The target was a KTSC domain-containing protein from Chryseobacterium: MKVKELDIDQEVIINVTPYKYKGIKKVNFTGIGKIQKIVFETNLGNRYDYKYFDLPVGNKELKEVDGKLELK

The starting binder was an antibody Fv: VH: EVQLVESGGGLVQPGGSLKLSCAASGFTFSKSSVNWVRQAPGKGLEWVARIYHEDLLGDTYYADSVKDRFTISRDDSKNTAYLQMNNLKTEDTAVYYCARTGYSGISRFDYWGQGTLVTVSS VL: QTVVTQEPSLTVSPGGTVTLTCGSSTGAVTGVNLANWVQQKPGQAPRGLIGSTSYRFSGTPARFSGSLLGGKAALTLSGVQPEDEAEYYCLLKYSVHLVFGGGTKLTVL

The predicted pose of the binder on its target:
């Protein structure tokens, strides 16, 4: 299963932390502008944390470990 | 209220073509994925095709039984999904339903249309 | 190739409890398969009940619950009503492909 095949809000473990897949969005980077990124979101309680990946990561295979999807 | 209305079904000979429409209302169509699911007379449900929404780049996927013969598409300005069916076979005879998944739902097929009948017969 | 297996038919008395199962030919069903349960009454369009294994859709009666049980997806009806007599399909996601089970005919007697 590839990253681009995920549904919105499907859970993926990244570096032992569960993230929700948010799809591909234009993300604003200060000093650079808006760039299309693969977006993952996790809720840390008092704020959200985000991981942004370049679009070729959409072709990376996910691993299923103990009924959960992992991205390395 | 959420509605999905299929149209374009009918009688067609083997080798013929049809284009089905799925008209949507009552929700943000551009943020929903659409699936076509068919049911042959007296049989169970069979998934046919999916088109993802804009945040998933509108990617399309097909069941092996229809790959290269059917094309799913969408026009978000018209709130409509389509299924172009080419080189139709008798085994394609079925009621065709469209179903959506919500934006924040993980493959949650919460709303279905009433279906449209396609009959492929000589 | 991939087969999703459901009981062909089950019978339950009104007020009873019944569990429908959904097994995969590829191994244990997990949350990754995003199991959906769909109800279809004779002559009617399908109606979504549950998605993502256990998420009850708006309008789905509370007597319906979804779970993973013994390596299968499961739909449990507690306090079955006569109007629950229907065919129930499970749907599993395998990567990009969706596979329906053969359906369970639930008879309420």
């Amino acid at each position: 299963m590839k990253v681009k095949e995920l549904d919105i809000d499907q859970e993926v473990i990244i570096n032992v932390t569960p993230y929700k897949y948010k799809g591909i969005k234009k993300v604003n980077f200060t000093g650079i502008g808006k760039i299309q990124k693969i977006v993952f979101e996790t809720n840390l309680g008092n704020r959200y944390d985000y991981k942004y990946f370049d679009l070729p990561v959409g072709n990376k295979e996910l691993k299923e470990v103990d009924g959960k999807l992992e991205l390395k | 209220e959420v509605q999905l209305v299929e149209s374009g079904g009918g009688l067609v000979q083997p080798g013929g073509s049809l284009k089905l429409s799925c008209a949507a209302s009552g929700f943000t169509f551009s943020k929903s994925s659409v699936n076509w699911v068919r049911q042959a007379p007296g049989k169970g449900l069979e998934w046919v095709a999916r088109i993802y929404h804009e945040d998933l780049l509108g990617d399309t996927y097909y069941a092996d039984s229809v790959k290269d013969r059917f094309t799913i598409s969408r026009d978000d300005s018209k709130n409509t999904a389509y299924l172009q069916m080419n080189n139709l076979k008798t085994e394609d005879t079925a009621v065709y339903y469209c179903a959506r998944t919500g934006y924040s739902g993980i493959s949650r097929f919460d709303y279905w249309g009433q279906g449209t009948l396609v009959t492929v017969s000589s | 190739q991939t087969v999703v297996t459901q009981e062909p038919s089950l019978t339950v008395s009104p007020g009873g409890t019944v569990t429908l199962t959904c097994g995969s030919s590829t191994g244990a069903v997990t949350g990754v398969n995003l199991a959906n349960w769909v109800q279809q009454k004779p002559g009617q369009a399908p109606r979504g009940l549950i998605g993502s294994t256990s998420y009850r859709f708006s309008g789905t009666p509370a007597r319906f619950s979804g779970s993973l049980l013994g390596g299968k997806a499961a739909l449990t009806l507690s306090g079955v009503q006569p109007e629950d007599e229907a065919e129930y399909y499970c749907l599993l996601k395998y990567s990009v492909h969706l596979v329906f089970g053969g359906g369970t005919k639930l008879t309420v007697l």

HC and LC mark the binder's heavy and light chain residues, numbered sequentially along each chain. All structures and outcomes here were predicted by a model, and none was measured.

The site centered on target E5 to D9. HC Y52 and LC K93 reached both target D7 and the backbone of target E5, while HC H53, HC L56 and HC Y103 gathered around target I8. On the flanks, CDR-H2 met target Y21 and I24, and CDR-L1 covered target E64 and G67 to L69.

## Mutant 1: HC G105I, LC L34K

Here HC G105I and LC L34K were examined, and predicted binding was greatly diminished. HC G105 had grazed target I8, and LC L34 had grazed target D7 and Q10. The mutant could not be placed reliably, so its contacts were unknown. Added bulk or charge may have crowded the center of the site. The starting Fv remained the working design.

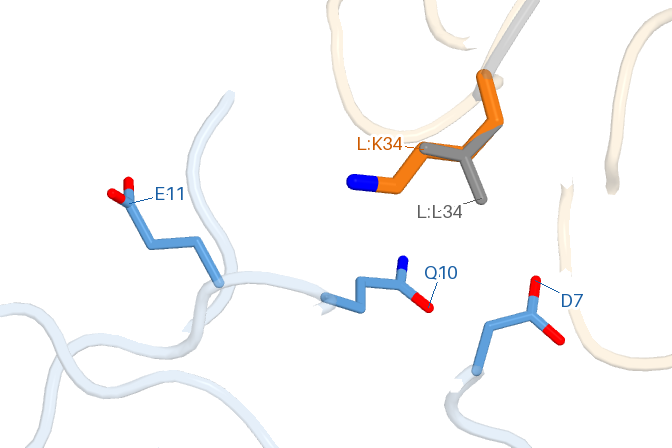
LC L34K overlaid on the earlier pose, with the old side chain gray, the new one orange and target D7, Q10 and E11 blue. Each close-up shows one of several predicted models, with close polar atoms joined by dashes; a bond that most other predictions lack is treated as absent in the text.

## Mutant 2: HC Y52F, HC L57G

With HC Y52F and HC L57G, the binder was predicted to bind far less readily. Phenylalanine lacked the hydroxyl for hydrogen bonding to target D7 and the E5 backbone, and glycine had no side chain to lay against target I24. Either loss could explain why no dependable complex emerged.

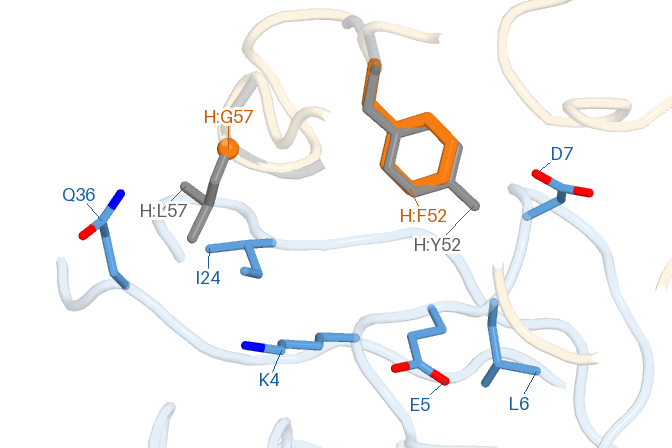
HC Y52F and HC L57G overlaid on the earlier pose, near target E5, D7 and I24.

## Mutant 3: HC L57T, LC T30S

HC L57T with LC T30S was expected to leave binding about as it was. HC T57 still rested on target I24, and LC S30 kept the hydrogen bond to target E64 while losing contact with target G67. The smaller side chains apparently sufficed, but were not carried forward.

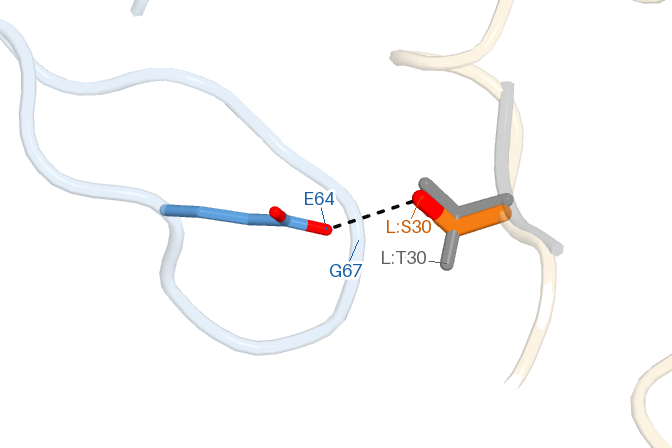
LC T30S beside target E64 and G67.

## Mutant 4: HC Y103W, LC T30R

The model said HC Y103W with LC T30R severely weakened the interface. HC Y103 had touched target I8 and hydrogen-bonded to target K25, while LC T30 had bonded to target E64. Both replacements were larger and lacked a hydroxyl, but the mutant's placement was too uncertain to show whether that mattered.

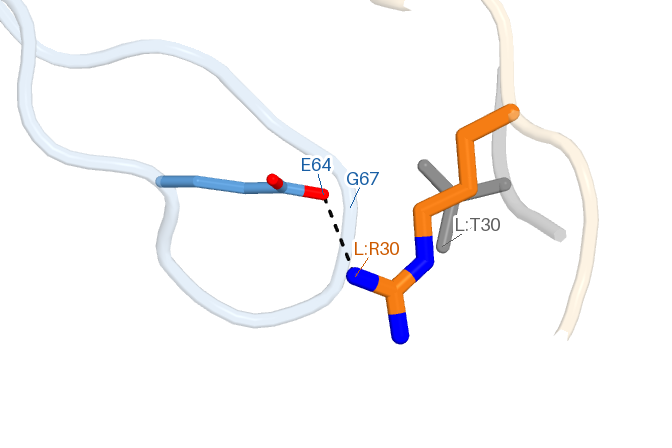
LC T30R beside target E64 and G67.

## Mutant 5: HC I106H, LC S95W

The predicted effect of HC I106H and LC S95W on affinity was strongly detrimental. HC I106 had leaned on target D9, and LC S95 had touched target M1 and hydrogen-bonded to target E5. New contacts could not be assigned, though the rings may have been too bulky.

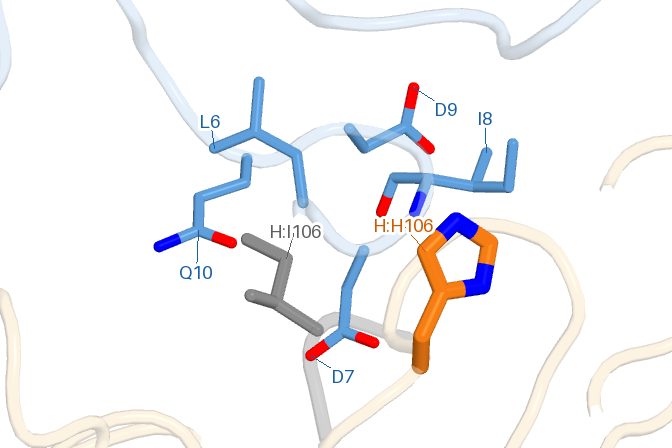
HC I106H overlaid on the earlier pose, near target I8, D9 and Q10.

## Mutant 6: HC S104D, LC L34F

Here HC S104D and LC L34F were tested, and modelled binding fell sharply. HC S104 had only brushed target I8 and D9, as LC L34 had target D7 and Q10. Without a trustworthy structure, repulsion from target D9 and crowding by phenylalanine remained conjectures.

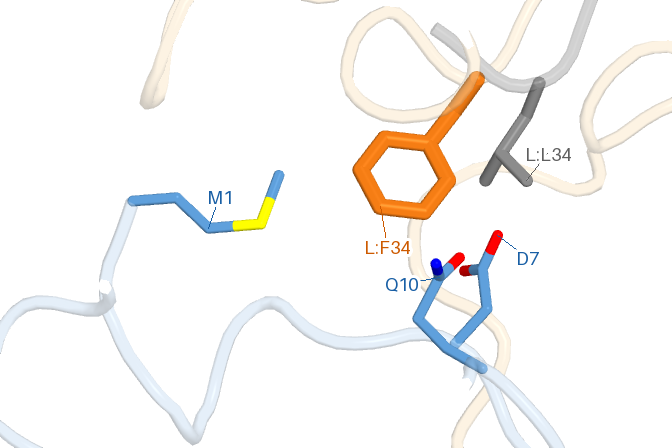
LC L34F with target M1, D7 and Q10.

## Mutant 7: HC Y52W, LC K93L

Carrying HC Y52W and LC K93L, the binder was expected to engage the target much less readily. Both original residues had bonded to target D7 and the E5 backbone, and the mutant found no convincing fit. Leucine could not replace lysine's salt bridge to target D7, a plausible cause, although tryptophan may have contributed.

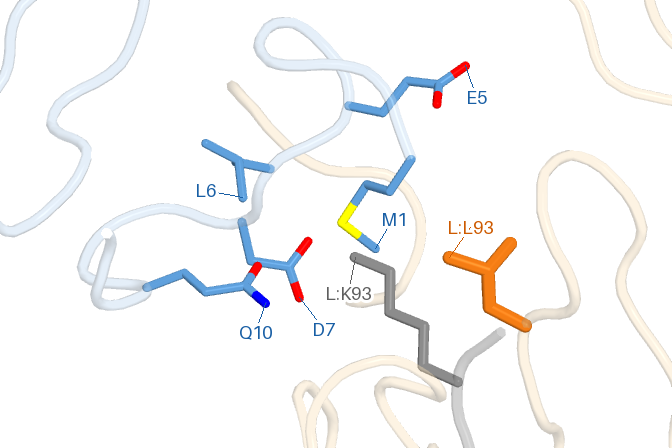
LC K93L with target E5, D7 and Q10.

## Mutant 8: HC D55Q, LC V96D

HC D55Q with LC V96D was expected to weaken binding greatly. HC D55 had bonded backbone to backbone with target I24, which glutamine could in principle also do. LC V96 had lain against target E5, where aspartate would bring like charges together. That suggested repulsion, though no reliable geometry supported it.

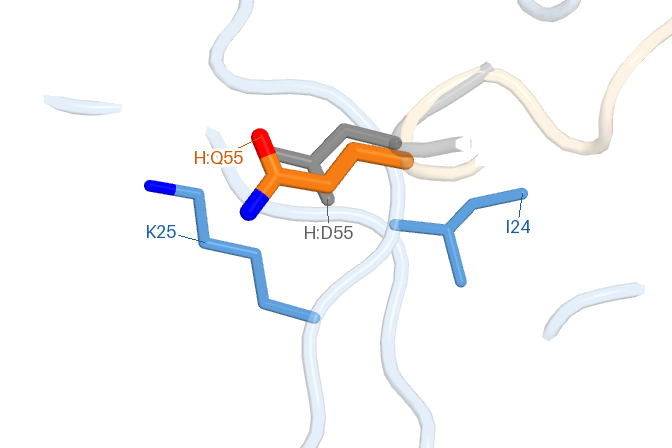
HC D55Q overlaid on the earlier pose, near target I24 and K25.

## Mutant 9: HC D55T, HC D59N

According to the model, HC D55T with HC D59N left the interface about as strong. HC T55 kept the backbone bond to target I24, illustrating how main-chain contacts can survive a new side chain. HC N59 skimmed target K4 as the aspartate had, while HC Y103 lost contact with target I8. Neither mutation was kept.

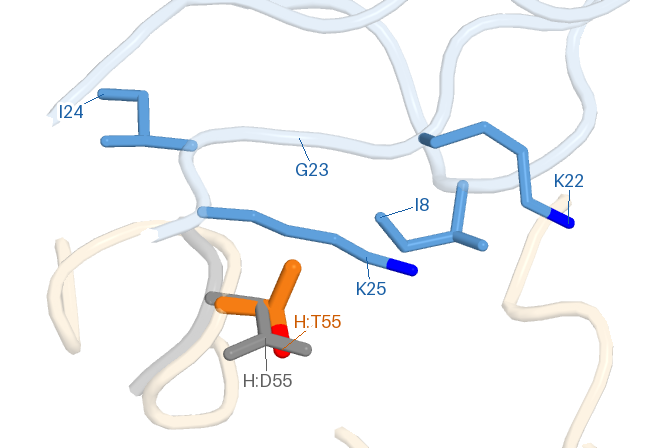
HC D55T beside target G23, I24 and K25.

## Mutant 10: HC L56Y, HC I106T

The computed effect of HC L56Y and HC I106T on affinity was very unfavorable. HC L56 had nestled against target I8 and Y21, and HC I106 against target D9. The new arrangement was unresolved, but tyrosine may have overfilled a hydrophobic patch suited to leucine.

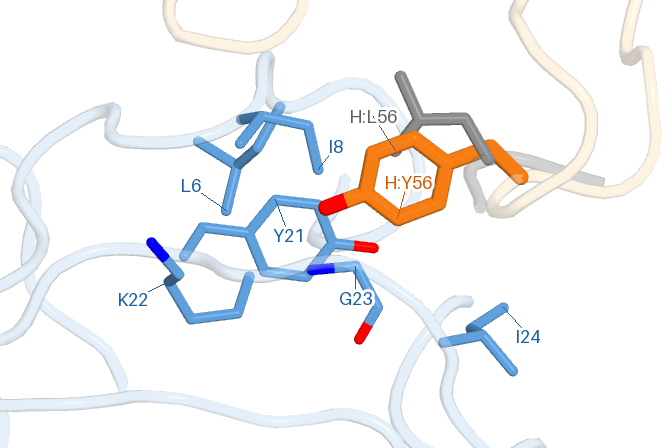
HC L56Y overlaid on the earlier pose, near target I8, Y21 and I24.

## Mutant 11: HC T28N, LC G31T

Here HC T28N and LC G31T were examined, and predicted binding was much reduced. Neither original residue had touched the target consistently, and the mutant gave no credible complex, so contacts did not explain the result. The working design was still the starting Fv.

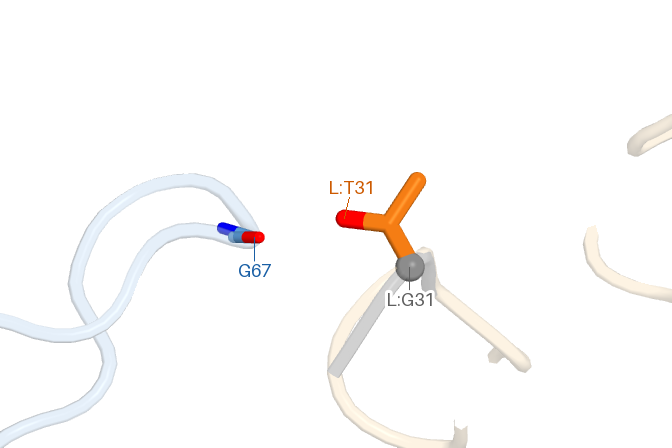
LC G31T overlaid on the earlier pose, near target G67.

## Mutant 12: HC K31G, HC Y52R

With HC K31G and HC Y52R, the binder was predicted to bind more readily. Where tyrosine had hydrogen-bonded to target D7 and the E5 backbone, HC R52 formed a salt bridge with target D7, lay along target E5 and bonded to the backbone of target K4, E5 and L6. LC K93 gave up its own bond to that backbone.

Arginine's positive charge and hydrogen-bond donors probably suited this acidic stretch and its carbonyls. HC position 31 made no lasting contact before or after, but its contribution could not be separated. Both mutations entered the working design.

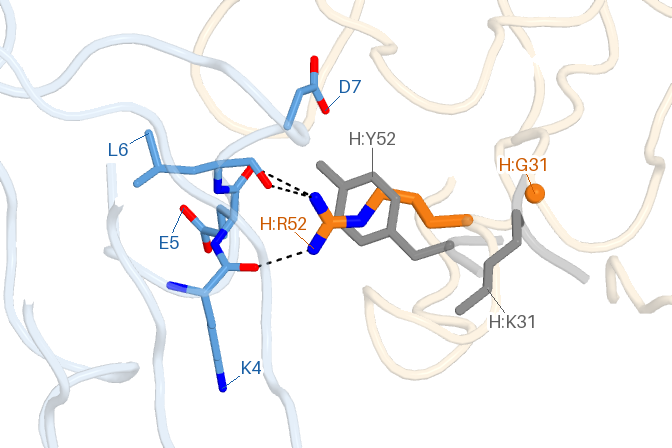
HC Y52R and HC K31G, with target K4, E5, L6 and D7.

## Mutant 13: HC Y103D, HC S104K

HC Y103D with HC S104K was expected to leave binding roughly unchanged. HC D103 lost tyrosine's contacts with target I8 and K25. HC S104 had hydrogen-bonded to target D9 in the new working design, whereas HC K104 merely grazed target I8 and D9. LC S95 also slipped off target M1. The contacts did not explain why these losses were tolerated, and the pair was set aside.

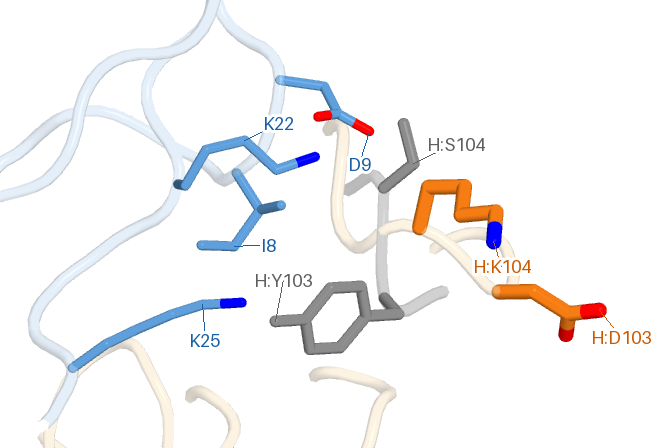
HC S104K and HC Y103D, with target I8, D9, K22 and K25.

## Mutant 14: HC R52F, LC T30H

The model said HC R52F with LC T30H drastically weakened the interface. No clear binding mode remained. Phenylalanine could supply neither arginine's salt bridge to target D7 nor its backbone bonds, and histidine may have disturbed the contacts of LC T30 with target E64 and G67. The working design stood.

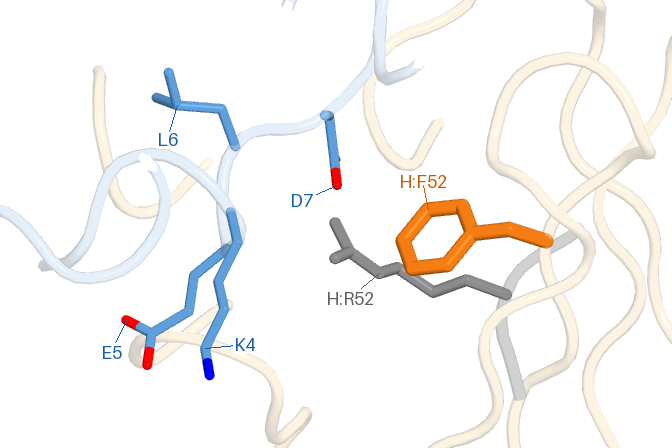
HC R52F beside target K4, E5, L6 and D7.

## Mutant 15: HC I106S, HC S107I

The predicted effect of HC I106S and HC S107I on affinity was beneficial. HC position 106 exchanged packing against target D9 for a backbone-to-backbone bond with target I8. HC I107 rested against target D7 in place of serine's hydrogen bonds. Target Q10 gained packing from LC L34 and a hydrogen bond from LC K93, while HC Y103 left target I8 and HC S104 lost its bond to target D9. The pair may have let CDR-H3 settle differently, and both mutations were kept.

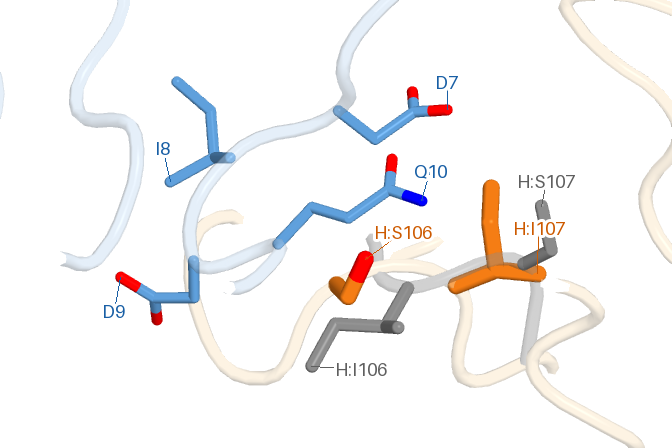
HC I106S and HC S107I, with target D7, I8, D9 and Q10.

The best design overall combined HC K31G, HC Y52R, HC I106S and HC S107I: VH: EVQLVESGGGLVQPGGSLKLSCAASGFTFSGSSVNWVRQAPGKGLEWVARIRHEDLLGDTYYADSVKDRFTISRDDSKNTAYLQMNNLKTEDTAVYYCARTGYSGSIRFDYWGQGTLVTVSS VL: QTVVTQEPSLTVSPGGTVTLTCGSSTGAVTGVNLANWVQQKPGQAPRGLIGSTSYRFSGTPARFSGSLLGGKAALTLSGVQPEDEAEYYCLLKYSVHLVFGGGTKLTVL

Its predicted binding was far better than that of the starting Fv, with moderate confidence in the modelled interface.

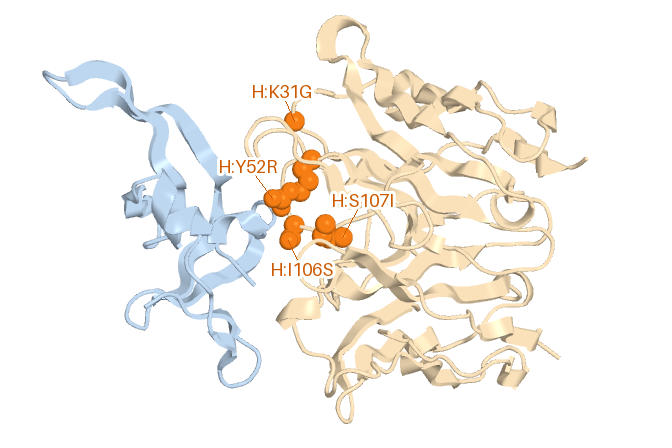
The final complex, with the target pale blue, the binder pale orange and the mutated side chains as orange spheres.

## What the predictions favored

The predictions favored positive charge around target D7, supplied in the final design by HC R50, HC R52 and LC K93, with HC R52 also donating hydrogen bonds to the target backbone. In CDR-H3 they favored a small residue at HC 106 together with a hydrophobic one at HC 107.

Around this core, HC H53 and HC L56 covered target I8, LC V96 met target E5, and LC V32 lay against target E64, K68 and L69. A small hydroxyl side chain at LC 30 suited target E64, and HC 55 and HC 57 tolerated threonine.

The predictions argued against phenylalanine or tryptophan at HC 52, removing the charge at LC 93, placing acids beside target E5 or D9, and adding bulk at HC 56, LC 30 or LC 34. Each warning came from paired mutations, so individual blame remained an inference.